The surface covered by this nanobody was mostly helical. It had an acid-rich stretch interspersed with small and hydrophobic side chains, and a second patch where arginines flanked an alanine and a glutamate. It belonged to a YdeI/OmpD-associated family protein from Streptomyces anulatus.

Target sequence: MRPVGIAVFEARDRDREEKPVWEFDAAQLARFQAEPRAWEWFSGQAPSYRKSAIHYVISAKRDETRERRLDQLIADSLEGVRLKQFRRPGT

Starting nanobody: QVQLVESGGALVQPGGSLRLSCAASGFISNIILSRWYRQAPGKEREWVAGMIIRLGHTSYEDSVKGRFTISRDDARNTVYLQMNSLKPEDTAVYYCNVLADGPYWGQGTQVTVSS

Every structure and every change in binding described here was computed, and none was measured. Residues are numbered sequentially along each chain, without an antibody numbering scheme, and all mutations were in the binder.

At the start, the binder's CDR1 lay against target R31, A34 and E35, with framework W47 on target R37. Its CDR2 ran along the helical stretch from target E67 to E79.

The first mutant carried L33Y, and predicted binding dropped sharply. In CDR1, L33 had packed against target R31 and E35. The tyrosine mutant could not be placed reliably on the target, so its contacts were unknown. The larger ring may not have fitted the loop as it then stood.

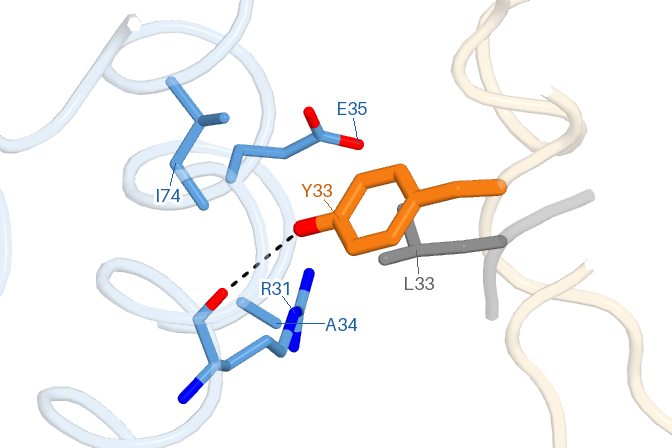
L33Y near target R31, A34, E35 and I74, with the old side chain in gray, the new one in orange and target residues in blue. Only one of the repeated predictions is pictured each time, with dashes for its possible hydrogen bonds; the text follows the consensus of the predictions, so the two can differ.

After L55K, the predicted affinity was much lower. L55 in CDR2 had rested on target D71 and Q72, and with lysine no dependable binding geometry emerged. A positive charge might seem to suit a neighboring aspartate, but hydrophobic packing against the helix may have mattered more here.

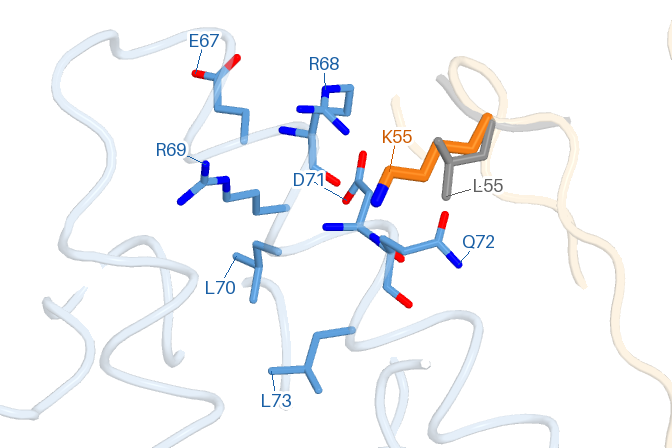
L55K, laid onto the earlier pose, beside target residues E67 to L73.

With P103D, the modelled complex was far less stable, and the binder's placement became uncertain. P103 in CDR3 had made no lasting contact with the target, so the contacts did not explain the loss.

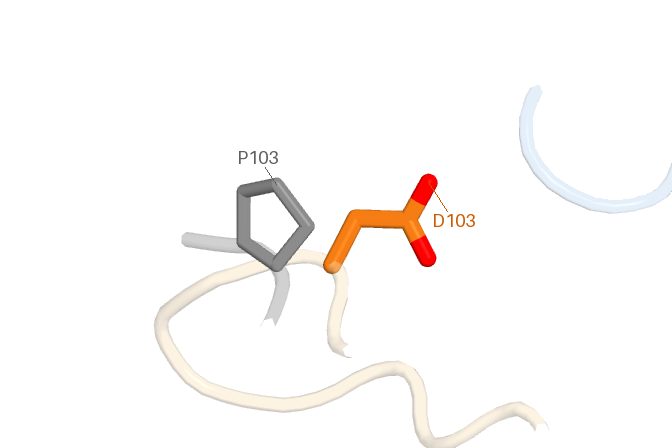
P103D, with no target residue close enough to be drawn.

Owing to L33Q and H57I together, the computed complex weakened greatly and had no trustworthy arrangement. L33 had packed on target R31 and E35, while H57 in CDR2 had lain against target A75, L78 and E79 and hydrogen-bonded to E79. Glutamine made the first position polar, and isoleucine could not supply that hydrogen bond. Either could have been responsible.

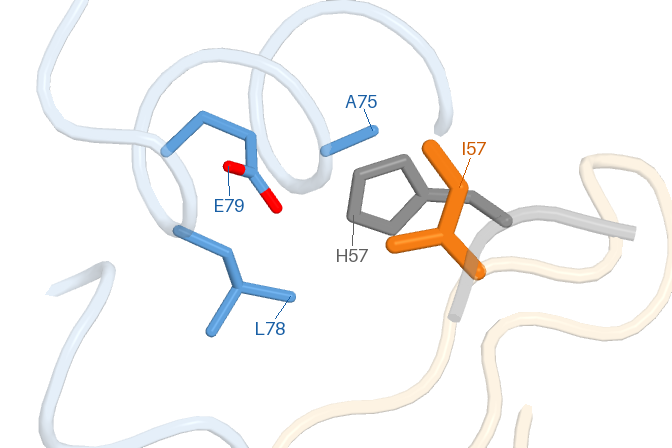
H57I beside target A75, L78 and E79.

For L33A with L99Y, the prediction was a steep decline from the best design so far. Alanine removed most of the side chain that had met target R31 and E35, while tyrosine enlarged a CDR3 residue that had only grazed target A34. The model settled on no convincing complex, and the two effects could not be separated.

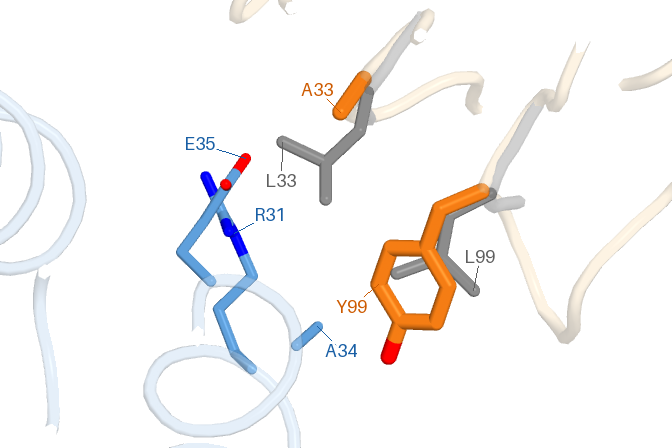
L99Y and L33A, laid onto the earlier pose, near target R31, A34 and E35.

The H57Q mutant was predicted to bind much less tightly, again without a well-defined position on the target. Glutamine can donate a hydrogen bond, as histidine had to target E79, but it lacks the flat ring that had lain against A75 and L78. Hydrogen-bonding ability alone was apparently not enough.

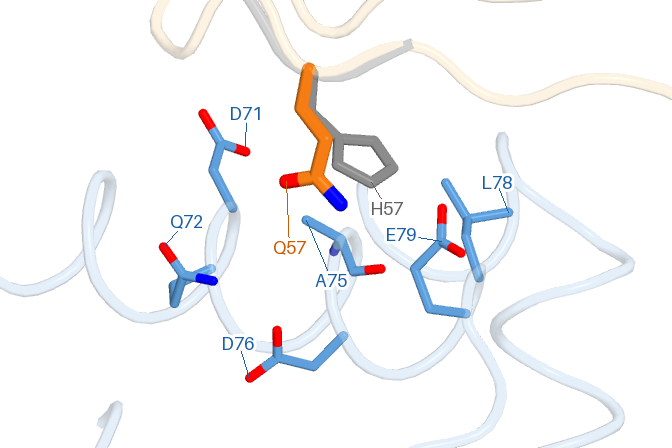
H57Q, laid onto the earlier pose, near target D71, Q72, A75, D76, L78 and E79.

R54N came next, and modelled binding fell a long way. R54 in CDR2 had formed salt bridges with target E67 and D71 and packed on R68. Where the mutant sat was unclear, but a short, neutral asparagine would have had neither the reach nor the charge to pair with those acids.

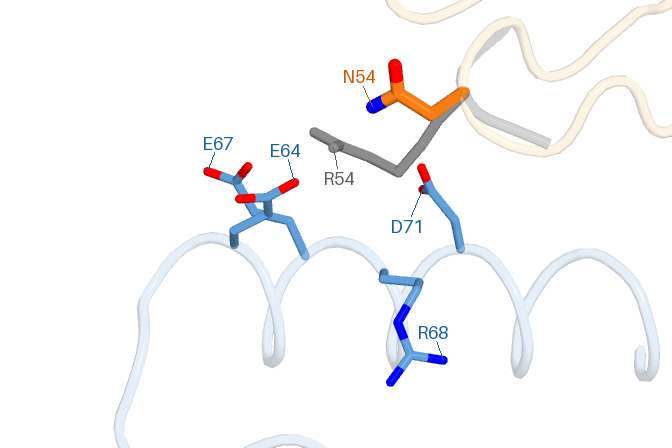
R54N, laid onto the earlier pose, near target E64, E67, R68 and D71.

After I52F and L99H, the expected affinity was far lower, and no reliable complex formed in the model. I52 in CDR2 had nestled against target D71, I74 and A75, where a phenyl ring may have been too bulky. Histidine also changed the light touch of L99 on target A34, so the cause stayed open.

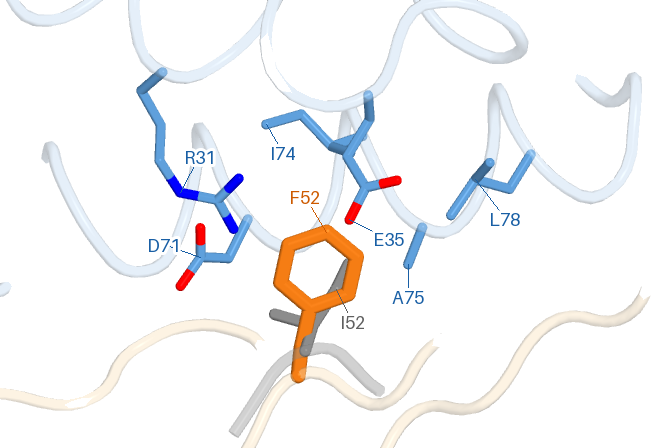
I52F, laid onto the earlier pose, among target R31, E35, D71, I74, A75 and L78.

Once the binder acquired G102E, the predicted complex was more stable. Neither glycine nor glutamate at this CDR3 position touched the target consistently, so the contacts offered no explanation. Replacing a flexible glycine can restrain a loop, though that was only a possibility here. G102E was carried forward in the new best design so far.

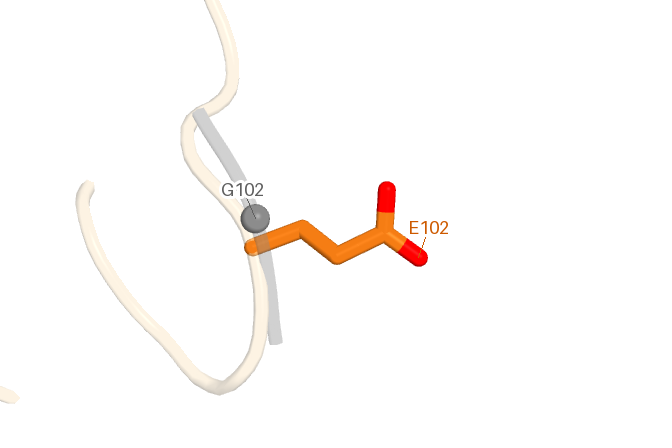
G102E, with no target residue near enough to appear.

The combination of L33Y, R35V and L55F weakened the modelled complex severely and left its geometry unresolved. Binder L33 had packed on target E35, and L55 on D71 and Q72; both became aromatic. Binder R35 in CDR1 had hydrogen-bonded to the backbone of target A34, which a valine side chain cannot do. That loss was a plausible cause, but no mutation was isolated.

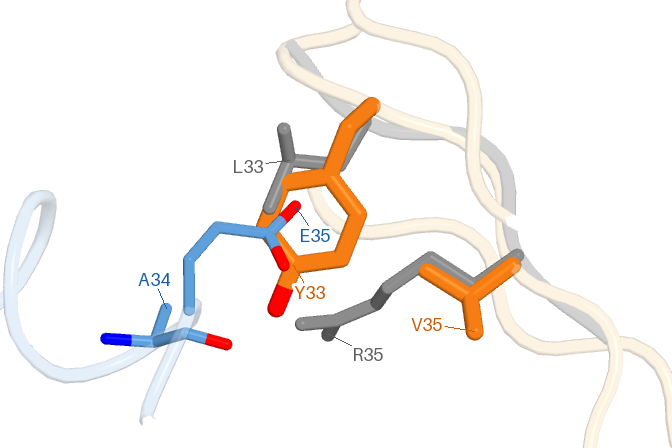
L33Y and R35V, laid onto the earlier pose, beside target A34 and E35.

For I32A, L33Y and L55I together, predicted affinity improved on the best design so far. Where leucine had packed only on target E35, Y33 lay against R31, A34 and E35 and hydrogen-bonded to the backbone of R31. Binder A32 merely brushed target R31, on which isoleucine had packed. I55 kept the contacts with target D71 and Q72, and binder R54 gained packing on E67.

L33Y had fared badly in both mutants that retained I32, so the smaller neighbor may have let the ring settle. L55I and the inherited G102E could also have contributed. All three new mutations were carried forward.

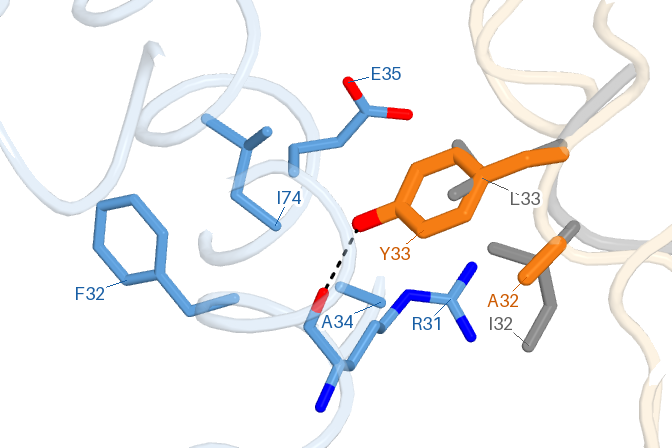
L33Y and I32A near target R31, F32, A34, E35 and I74.

The R35E mutant was computed to bind far less tightly. In the best design so far, binder R35 had both hydrogen-bonded to the backbone of target A34 and formed a salt bridge with target E35. Glutamate kept no regular contact, probably because it could not donate that bond and faced a like charge. The binder shifted, and the damage reached CDR2: R54 lost its salt bridge with target D71, and H57 its packing on E79.

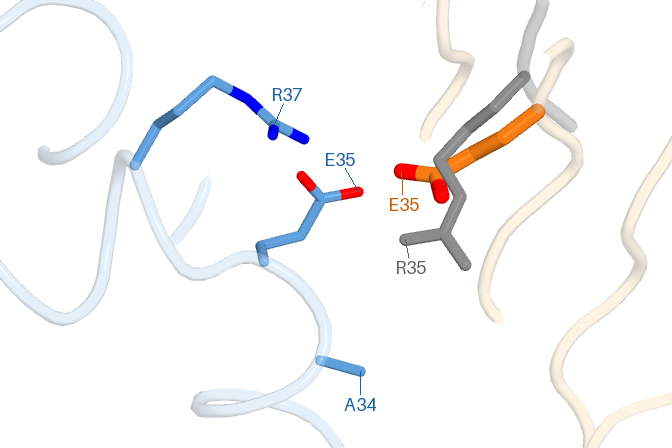
Binder mutation R35E near target A34, E35 and R37.

I52V was tried with T58R, and predicted binding dropped. Valine, one carbon shorter than isoleucine, still touched target D71 but no longer reached I74 or A75. Position 58 in CDR2 only skimmed target E79 with either side chain, so the arginine found no salt bridge. Binder R54 gained a hydrogen bond to the backbone of target E67, yet this did not compensate. Lost hydrophobic packing was the likelier cause, although I52V was not tested alone.

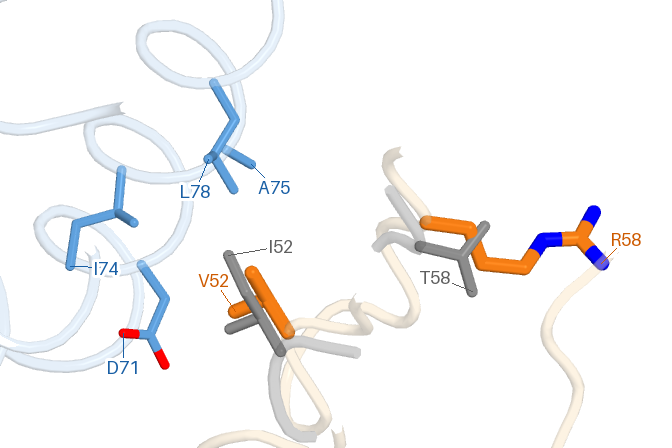
I52V and T58R with target D71, I74, A75 and L78.

After A32L, the modelled affinity was much lower. Leucine packed on target R31, which alanine had scarcely reached, so the contacts alone did not account for the result. It did fit the idea that Y33 needed a small neighbor, and it showed that added contact need not improve a prediction.

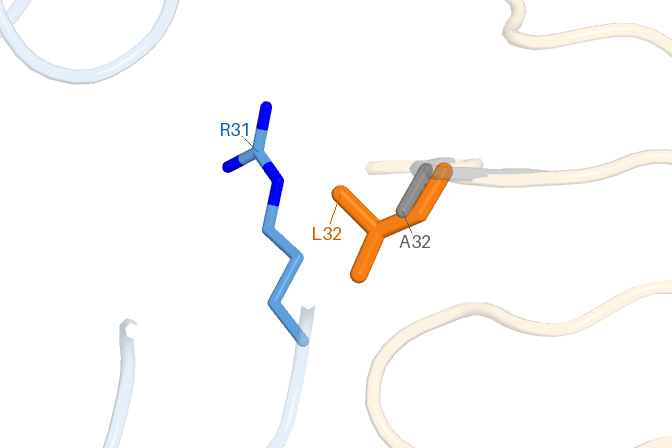
A32L beside target R31.

With R54H, the complex was expected to be far less stable. Arginine had packed on target E67, R68 and D71 and formed salt bridges with the two acids, despite lying near the like charge of target R31. Histidine, shorter and mostly neutral, made only a hydrogen bond to D71. Together with R54N, this suggested that length and positive charge were worth the nearby repulsion.

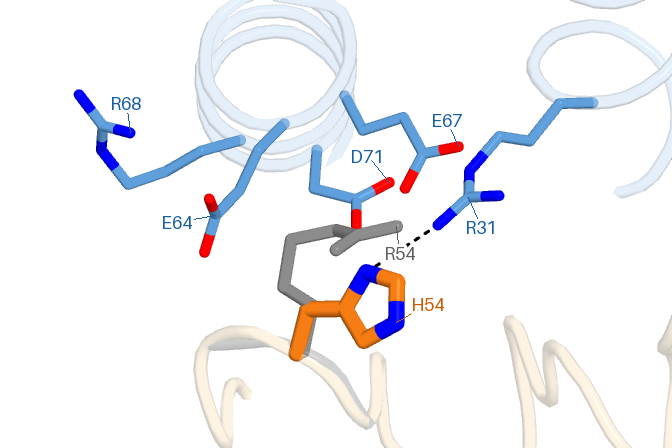
R54H among target R31, E64, E67, R68 and D71.

Owing to L99Y with P103D, the predicted complex strengthened. Leucine had only grazed target A34, whereas Y99 packed on both A34 and R31, its broad ring suiting a methyl group and the long arginine side chain. Binder A32 now packed on target R31 too. D103, like the proline, stayed clear of the target. The new packing made Y99 the more likely contributor, without proving it. Each mutation had appeared in a much poorer mutant of the starting design, so their effects seemed to depend on the surrounding sequence. Both were kept.

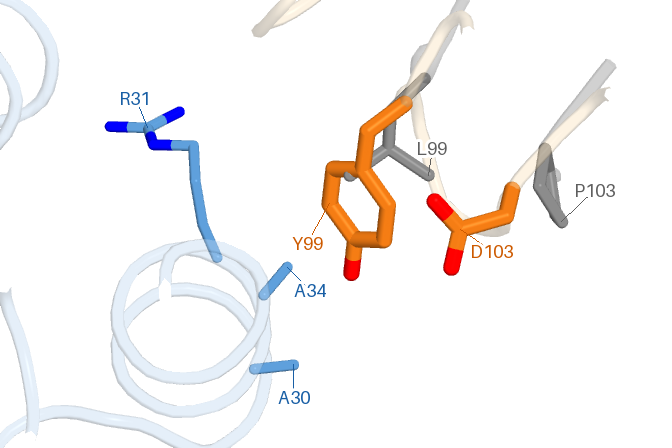
L99Y and P103D with target A30, R31 and A34.

That mutant was the best design overall. It carried I32A, L33Y, L55I, L99Y, G102E and P103D, had a confidently modelled interface, and was predicted to bind far better than the starting nanobody.

Final sequence: QVQLVESGGALVQPGGSLRLSCAASGFISNIAYSRWYRQAPGKEREWVAGMIIRIGHTSYEDSVKGRFTISRDDARNTVYLQMNSLKPEDTAVYYCNVYADEDYWGQGTQVTVSS

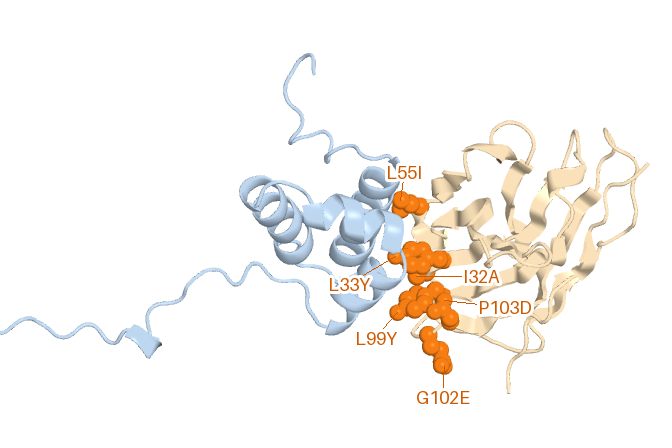
The whole final complex, with the target in pale blue, the binder in pale orange and the side chains that differ from the start as orange spheres.

On the patch around target R31, A34 and E35, the predictions favored tyrosines at binder positions 33 and 99, with a small alanine at 32. They favored arginine at binder position 35, to meet the backbone of target A34 and the charge of target E35. Framework W47 remained on target R37 and was never varied.

Along the acidic helix, they favored R54, which ended with salt bridges to target E64 and D71, and H57, whose ring packed on target A75, L78 and E79 while hydrogen-bonding to E79. Isoleucine suited binder position 52, against target D71, I74 and A75, and leucine or isoleucine suited 55, against D71. The acids at binder positions 102 and 103 accompanied gains but had no clear role at the interface.

The predictions argued against reversing the charge at binder position 35, shortening and neutralizing 54, placing lysine at 55, giving up the histidine at 57, or putting a bulky residue at 32 beside Y33. More tentatively, because those mutations came in pairs, they disfavored making position 52 either larger or smaller.